Researcher: The target is a MarR family winged helix-turn-helix transcriptional regulator from Streptomyces, and the binder is a 71-residue minibinder.

Target sequence: MENASVGATDDLTAGQDFLRLDHQVCFSLHAAARAFNGVYRTALKDLGLTYPQYLVMLVLWEDGELPVKKIGERLRLDSGTLSPLLKRLEAAGHVERRRSVADERSVSVRLTPQGTDLREKALAVPRAIAESTGLSLDEVRDLRSRLNKLTAALDGGTEDASDGGARDCVR

Starting binder: GKAALKRELKSLYESASAELKRRGDEEGAKWLNEHYELIRDMITEGSASNAFYWRFQVDDFRDHVAELLSQ

Computed backbone of the complex, before any changes:
């Protein structure tokens, strides 16, 4: 029965305690993400990929050829941030970028045969991650579900897309 | 902003690169240079909406550098 009930309204008006609560959650997420990066760095060593590059490859192994913008949507990265990742994957021979004939501003990305074959070596990665975390399959699923719900809640306005409700000033 | 983050990244790279070259670790130096250039370019070409992501990448680069140099 600590100060939780006492602080609710005053904390909001003070602002600082509310920001500290967000910081604690964000710190925990940041710390966990950095810990995962360390494990992935070891697990991805034989593939020659950084973690962000691995995520791009996961998208392409799953969905096949995609426009850059679609890959960015799946990874929550803007095209400028994503472009250098793709350039390096292309230089390594794993992907090929192509401009659309119909729209030269539209670039698609596809796997090369080498990039397709890399998937076989990548099968070792999920095993290494499972061993490092010690979490059961159910625990991983639950954690992922909770994190997805949190992300959706924090993005709250994006799921309420105003374009989905045709808004006429005169209506 | 971008400039400060890129200066931090460059400083990490330069000190680590000098040490790896001194050790004759050509593979480590090559990987470090490629990783540095990737992060630099993401910051340069990206928009501010991904600024938290860039900070994360620079922090990861620092961790990676520390790991390489501890070998």
């Amino acid at each position: 029965m600590e100060n939780a009930s006492v602080g609710a309204t005053d904390d909001l008006t003070a602002g600082q305690d509310f920001l500290r609560l967000d910081h604690q959650v964000c710190f925990s997420l940041h710390a966990a993400a950095r810990a995962f990066n360390g494990v992935y760095r070891t697990a991805l060593k034989d593939l020659g990929l950084t973690y962000p590059q691995y995520l791009v490859m996961l998208v392409l192994w799953e969905d096949g050829e995609l426009p850059v913008k679609k890959i960015g949507e799946r990874l929550r990265l803007d095209s400028g941030t994503l472009s250098p990742l793709l350039k390096r994957l292309e230089a390594a021979g794993h992907v090929e970028r192509r401009r659309s004939v119909a729209d030269e501003r539209s670039v698609s990305v596809r796997l090369t045969p080498q990039g397709t074959d890399l998937r076989e070596k990548a099968l070792a990665v999920p095993r290494a991650i499972a061993e490092s975390t010690g979490l059961s399959l159910d625990e991983v699923r639950d954690l992922r579900s909770r994190l997805n719900k949190l992300t959706a809640a924090l993005d709250g306005g994006t799921e309420d897309a105003s374009d989905g409700g045709a808004r006429d000033c005169v209506r | 902003g971008k400039a400060a983050l890129k200066r931090e990244l460059k400083s990490l790279y330069e000190s680590a690169s000098a040490e790896l070259k001194r050790r004759g670790d050509e593979e480590g130096a090559k990987w470090l240079n490629e990783h540095y250039e990737l992060i630099r370019d993401m910051i340069t070409e990206g928009s501010a909406s991904n600024a938290f992501y860039w900070r994360f990448q620079v922090d990861d680069f620092r961790d990676h550098v520390a790991e390489l140099l501890s070998q």

Where does it sit?

Modeller: Every structure and binding outcome here is computed, not measured. The binder's second helix lies against target T50, P84, L85 and R88. The following loop meets target R76, L77, D78 and T81, and the third helix faces target A33, R34, N37 and R41.

Researcher: Would L38Y+Q57Y beat the starting design, our parent, at binding?

Modeller: Probably not; it is predicted to fall far short, with no reliable pose. Binder L38 nestles against target P84, L85 and R88, while Q57 only grazes target P52. Tyrosine may be too bulky for the leucine's place, but either mutation could be responsible.

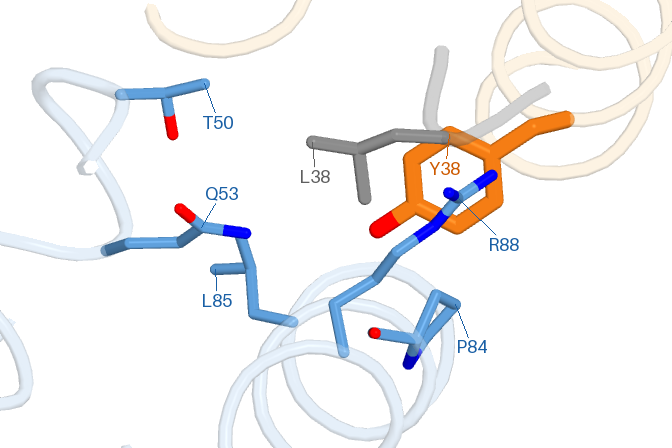
L38Y beside target T50, Q53, P84, L85 and R88, with the old side chain gray, the new one orange and target residues blue. The close-ups each come from a single predicted structure, whose polar contacts are dashed; the text goes by what most predictions agree on, which may be fewer bonds.

Researcher: Is N50Y+F56D a tighter or a looser binder than the parent?

Modeller: Looser, by prediction. Binder N50 hydrogen-bonds to target T81 and the backbone of R76 and D78, whereas tyrosine just rests on D78. Binder F56 covers target A33 and N37, but aspartate hardly reaches N37. Binder S47 and W54 also lose hydrogen bonds, so the damage may come from both ends.

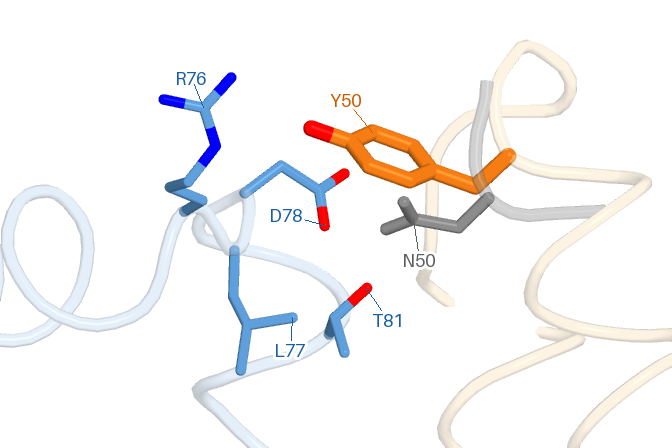
N50Y with target R76, L77, D78 and T81.

Researcher: Does M42N give the target a stronger partner?

Modeller: No, a much weaker one is expected, and no convincing complex forms. Binder M42 lies across target T81, P84 and L85. A short, polar asparagine probably cannot fill that largely nonpolar patch.

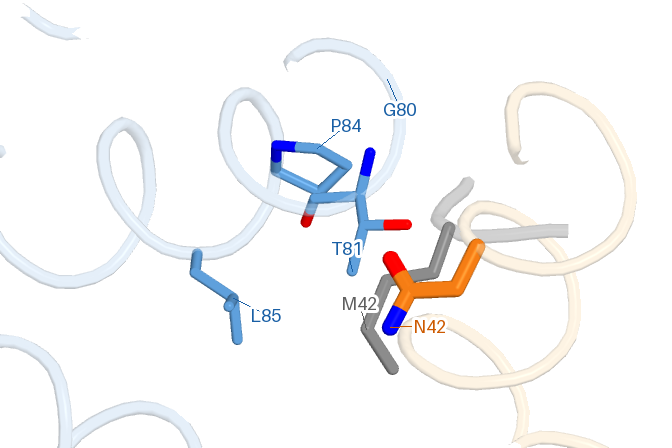
M42N with target G80, T81, P84 and L85.

Researcher: How does E34R stack up against the parent?

Modeller: Roughly level in predicted binding, so it isn't kept. Binder E34 brushes target R88, the arginine brushes G48 instead, and binder H35 slips off target T50. Neither charge seems to find a real partner.

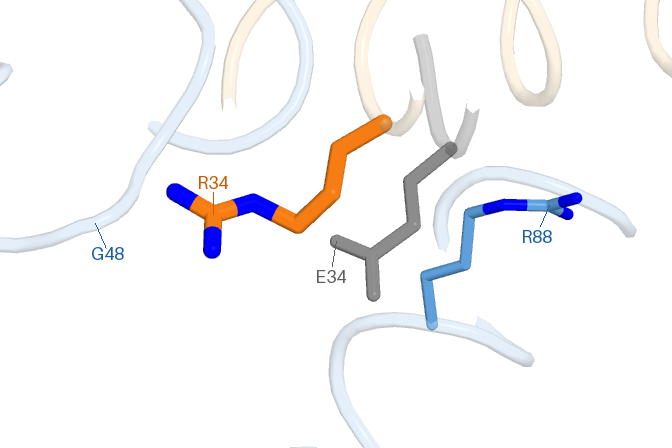
E34R with target G48 and R88.

Researcher: Is binding worse after N50Q+W54Y?

Modeller: No, it is predicted to be better, and this mutant becomes the parent. Binder Q50 keeps the asparagine's hydrogen bonds and trades packing on target T81 for D78. Y54 hydrogen-bonds to T81 as tryptophan did, and also packs against it. Binder S47 loses a hydrogen bond to D78. The pair may simply fit more snugly, though the credit can't be divided.

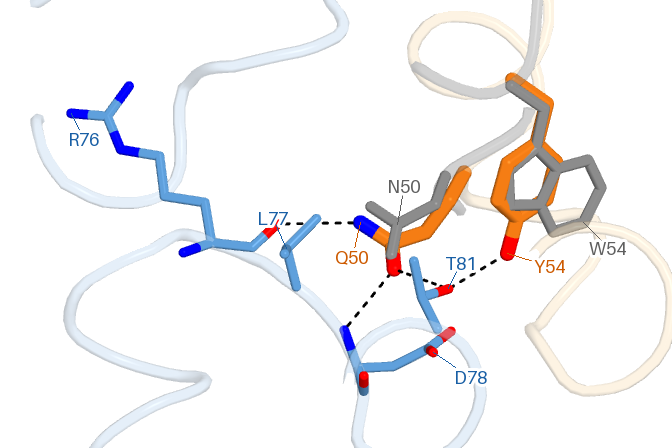
N50Q+W54Y with target R76, L77, D78 and T81.

Researcher: If G46A were built, would it outdo that parent?

Modeller: Probably not; the prediction is far worse. Either residue makes only glancing contact with target D78, G80 and T81. Binder S47 regains its bond to D78, but M42 comes off target T81 and E45 off P84. The loop may need a backbone shape that glycine adopts most easily.

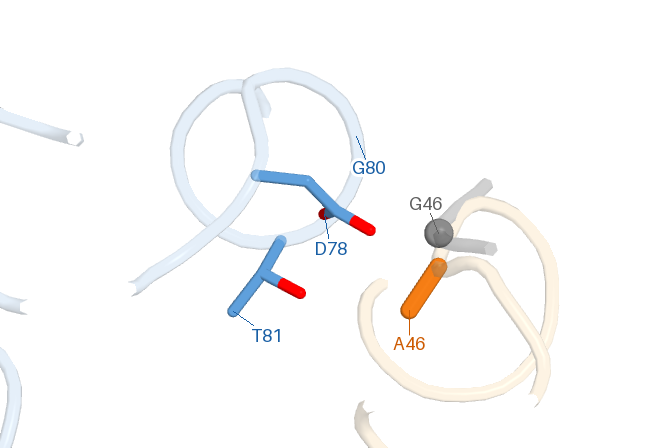
G46A with target D78, G80 and T81.

Researcher: Tighter or looser with D41Y?

Modeller: Much looser, as modelled. In the parent, binder D41 packs on target P84 and forms a salt bridge with R88. Tyrosine keeps P84 and hydrogen-bonds to K87, but the bridge goes, along with binder L38's packing on R88 and Q50's bond to target R76. New contacts apparently don't repay the lost charge pair.

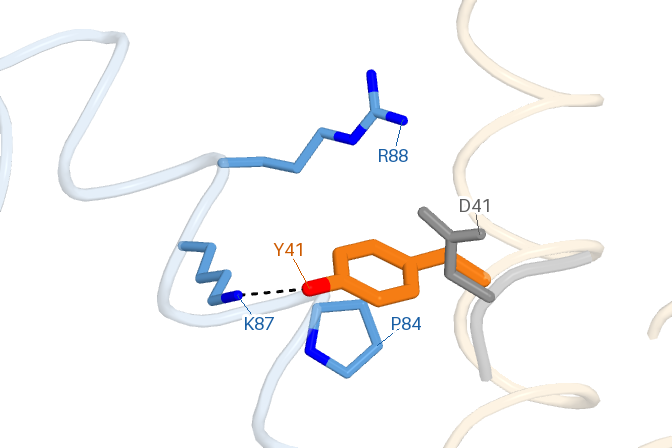
D41Y with target P84, K87 and R88.

Researcher: Does G46N make a stronger partner?

Modeller: No, a weaker one is predicted. The asparagine finds no lasting contact, and binder S47 and Q50 lose backbone hydrogen bonds with target D78. Binder E45 again leaves target P84, although E37 gains a salt bridge to R88. As with alanine, the loop seems disturbed.

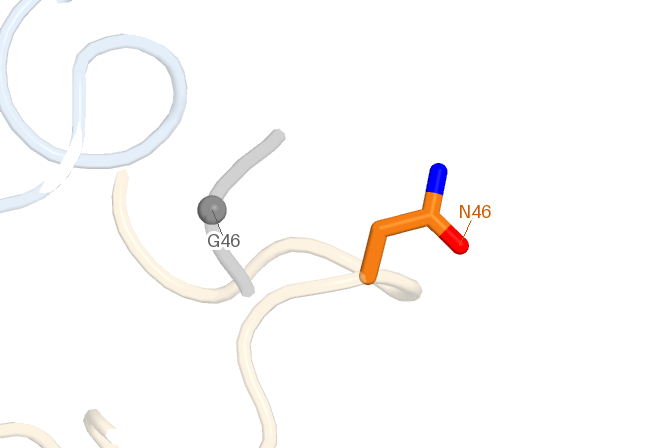
G46N, with the old binder laid onto the new pose and no target residue near enough to draw.

Researcher: How does E37D compare?

Modeller: It falls behind in the prediction. Binder E37 only skims target R88, while the shorter aspartate's position makes a backbone hydrogen bond with it. The contacts don't explain the decline.

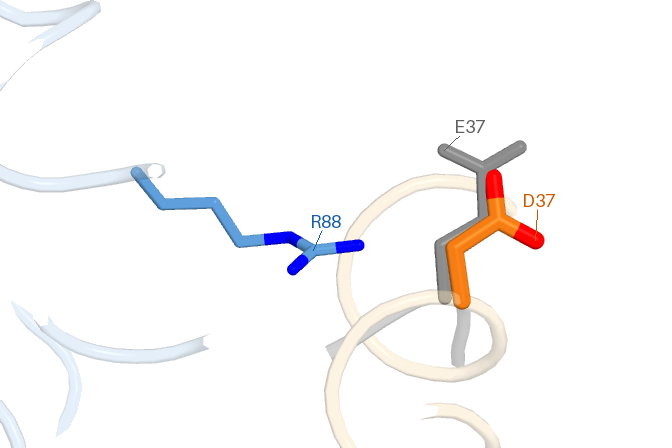
E37D with target R88.

Researcher: Is E37S+G46Q a worse binder than the parent?

Modeller: Yes, it is expected to be far worse, with no dependable pose. It removes an acid near target R88 and the glycine near D78, G80 and T81. The earlier replacements make losing glycine a plausible cause, but serine may contribute.

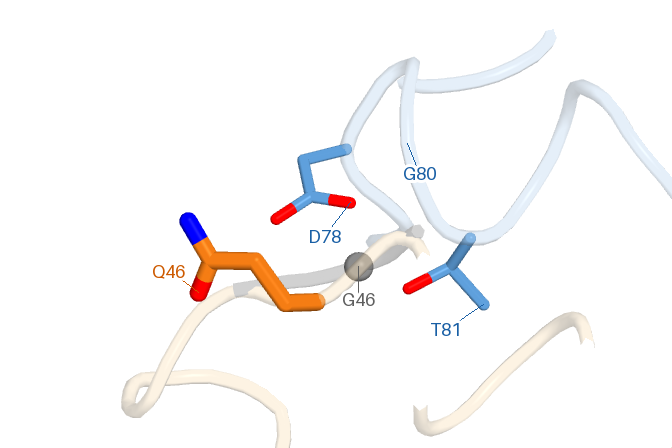
G46Q with target D78, G80 and T81.

Researcher: Would E45V+F56Y beat the parent?

Modeller: Probably not; it is computed to fall short. Binder E45 lies on target G80 and P84, but valine reaches only G80. Y56 exchanges phenylalanine's packing on target A33 and N37 for a hydrogen bond to N37. Lost packing may outweigh that bond and the polar contacts gained by binder E37 and S47.

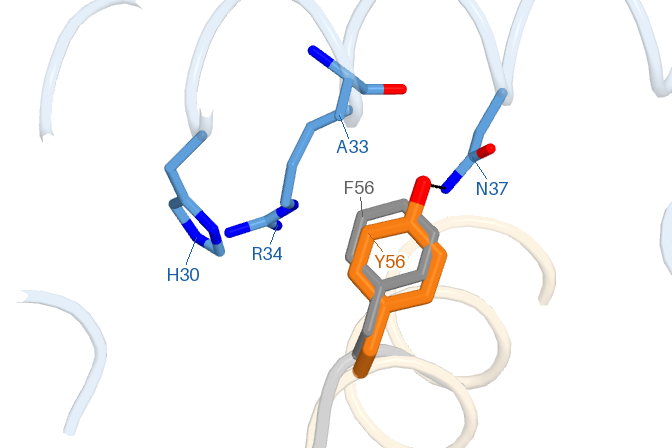
F56Y with target H30, A33, R34 and N37.

Researcher: Is Y54E+D63E tighter or looser?

Modeller: Looser, the prediction says. Binder E63 keeps the salt bridge to target R34 and reaches R41 too. However, E54 gives up tyrosine's hold on target T81, and binder Q50 loses its bond to the D78 backbone. I suspect the missing ring, though neither mutation appears alone.

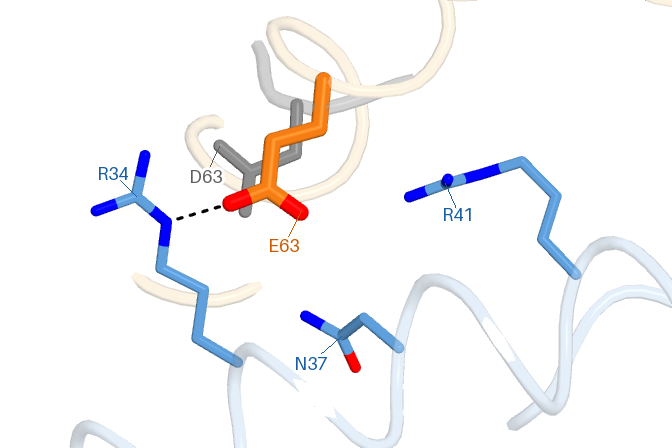
D63E with target R34, N37 and R41.

Researcher: Does H64L give a stronger partner?

Modeller: Yes, a stronger one is predicted, and it is the new parent. Both residues pack on target R41, and leucine may better suit the nonpolar stem of that arginine. Binder E37 also gains a backbone hydrogen bond with target R88.

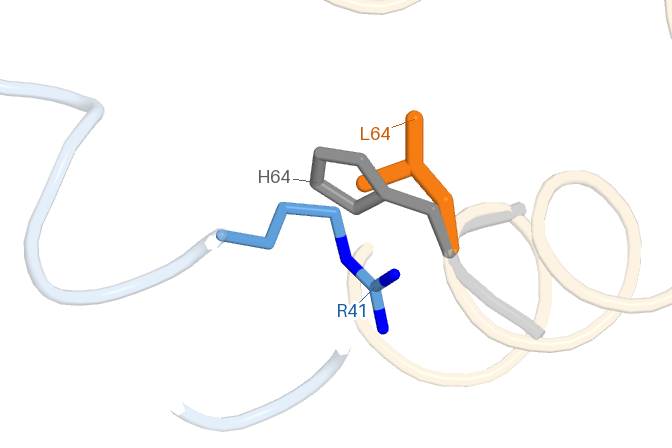
H64L with target R41.

Researcher: Where does Q50N+L64A stand against that?

Modeller: Far behind in predicted binding. Binder N50 bonds to target T81 and the D78 backbone, but lacks glutamine's bond to R76 and its packing on D78. A64 still touches target R41, with less surface to offer. Both shortened side chains could matter.

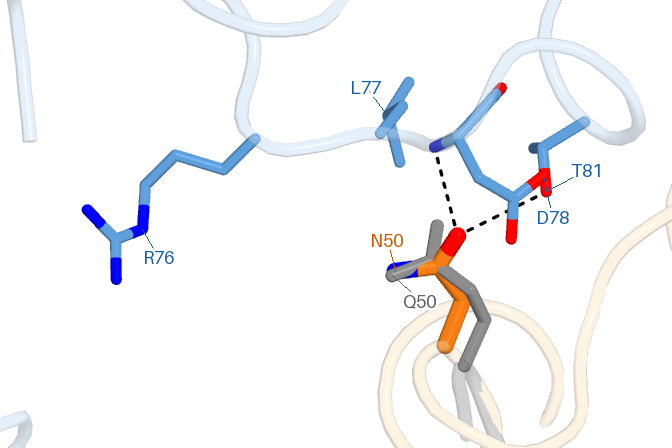
Q50N with target R76, L77, D78 and T81.

Researcher: Is binding worse after E45F+Y54R?

Modeller: Yes, it is predicted to be much worse, with no trustworthy placement. Phenylalanine may crowd target G80 and P84, where binder E45 sat, and arginine replaces the ring that held target T81. Either could be the cause.

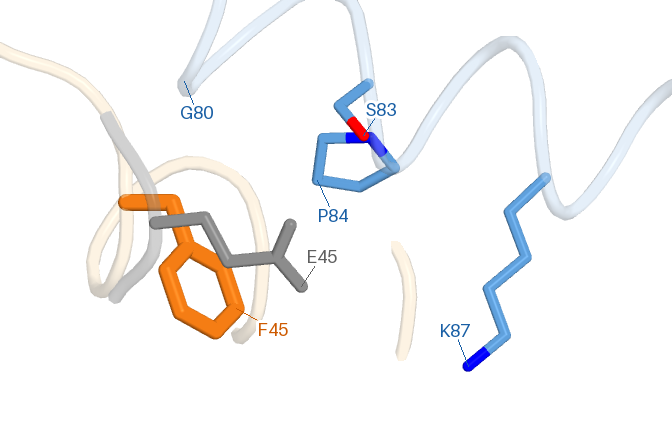
E45F with target G80, S83, P84 and K87.

Researcher: Would E34M+F52S beat the parent?

Modeller: Most likely, yes; it is predicted to bind better and is kept. Binder E34 has no stable contact in this parent, whereas methionine packs on target L49 and T50. Binder F52 only skirts the target's tail, A166 to C169, and serine holds nothing. The new packing is a plausible reason, but it isn't isolated.

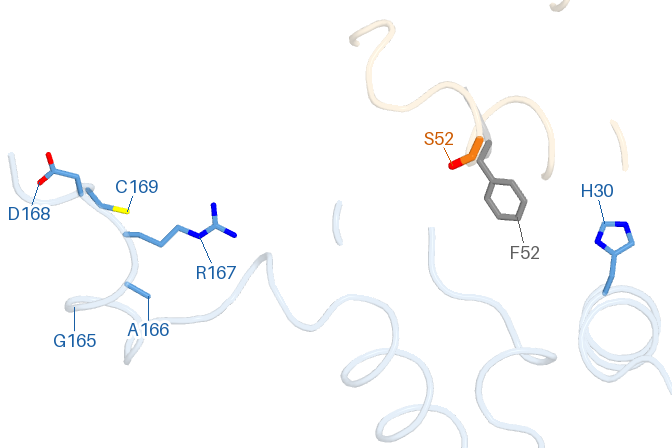
F52S with target H30, G165, A166, R167, D168 and C169.

Researcher: Which design is best overall?

Modeller: That one, carrying E34M+N50Q+F52S+W54Y+H64L. Its modelled interface is confident, and its predicted binding is far better than the starting design's.

Final binder: GKAALKRELKSLYESASAELKRRGDEEGAKWLNMHYELIRDMITEGSASQASYYRFQVDDFRDLVAELLSQ

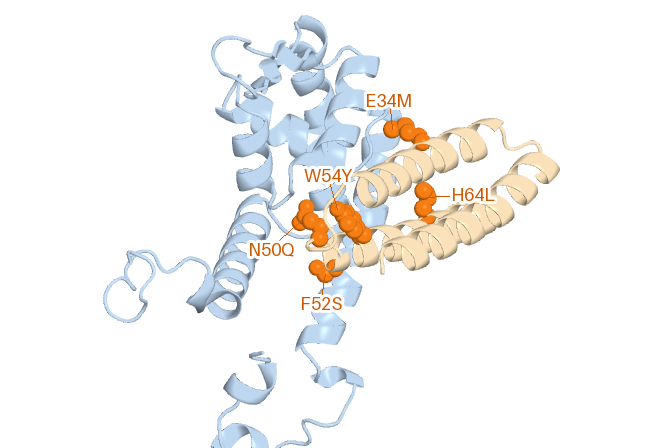
The whole final complex, with the target pale blue, the binder pale orange and side chains that differ from the start as orange spheres.

Researcher: So what does this target want from a binder?

Modeller: The predictions favor aliphatic side chains at binder 38 and 42, over target P84 and L85, and leucine at 64 against target R41. Methionine at 34 appears to extend the packing to target L49 and T50. Around target R76 to T81, they favor glycine at binder 46 and the combination of Q50 and Y54, with Y53 packing alongside.

The target's arginines are met by acids, with binder D41 at R88, D63 at R34, and D60 and E67 at R41. The best design also retains E37, E45 and F56, the last lying over target A33 and N37.

The predictions argue against replacing G46, putting a short polar residue at 42 or shortening E37. Mutants with new aromatic rings at 38, 41, 45 or 50, or a charge at 54, also fare worse, though most carry a second mutation. An added hydrogen bond or salt bridge is no assurance of better predicted binding, especially when existing packing is lost.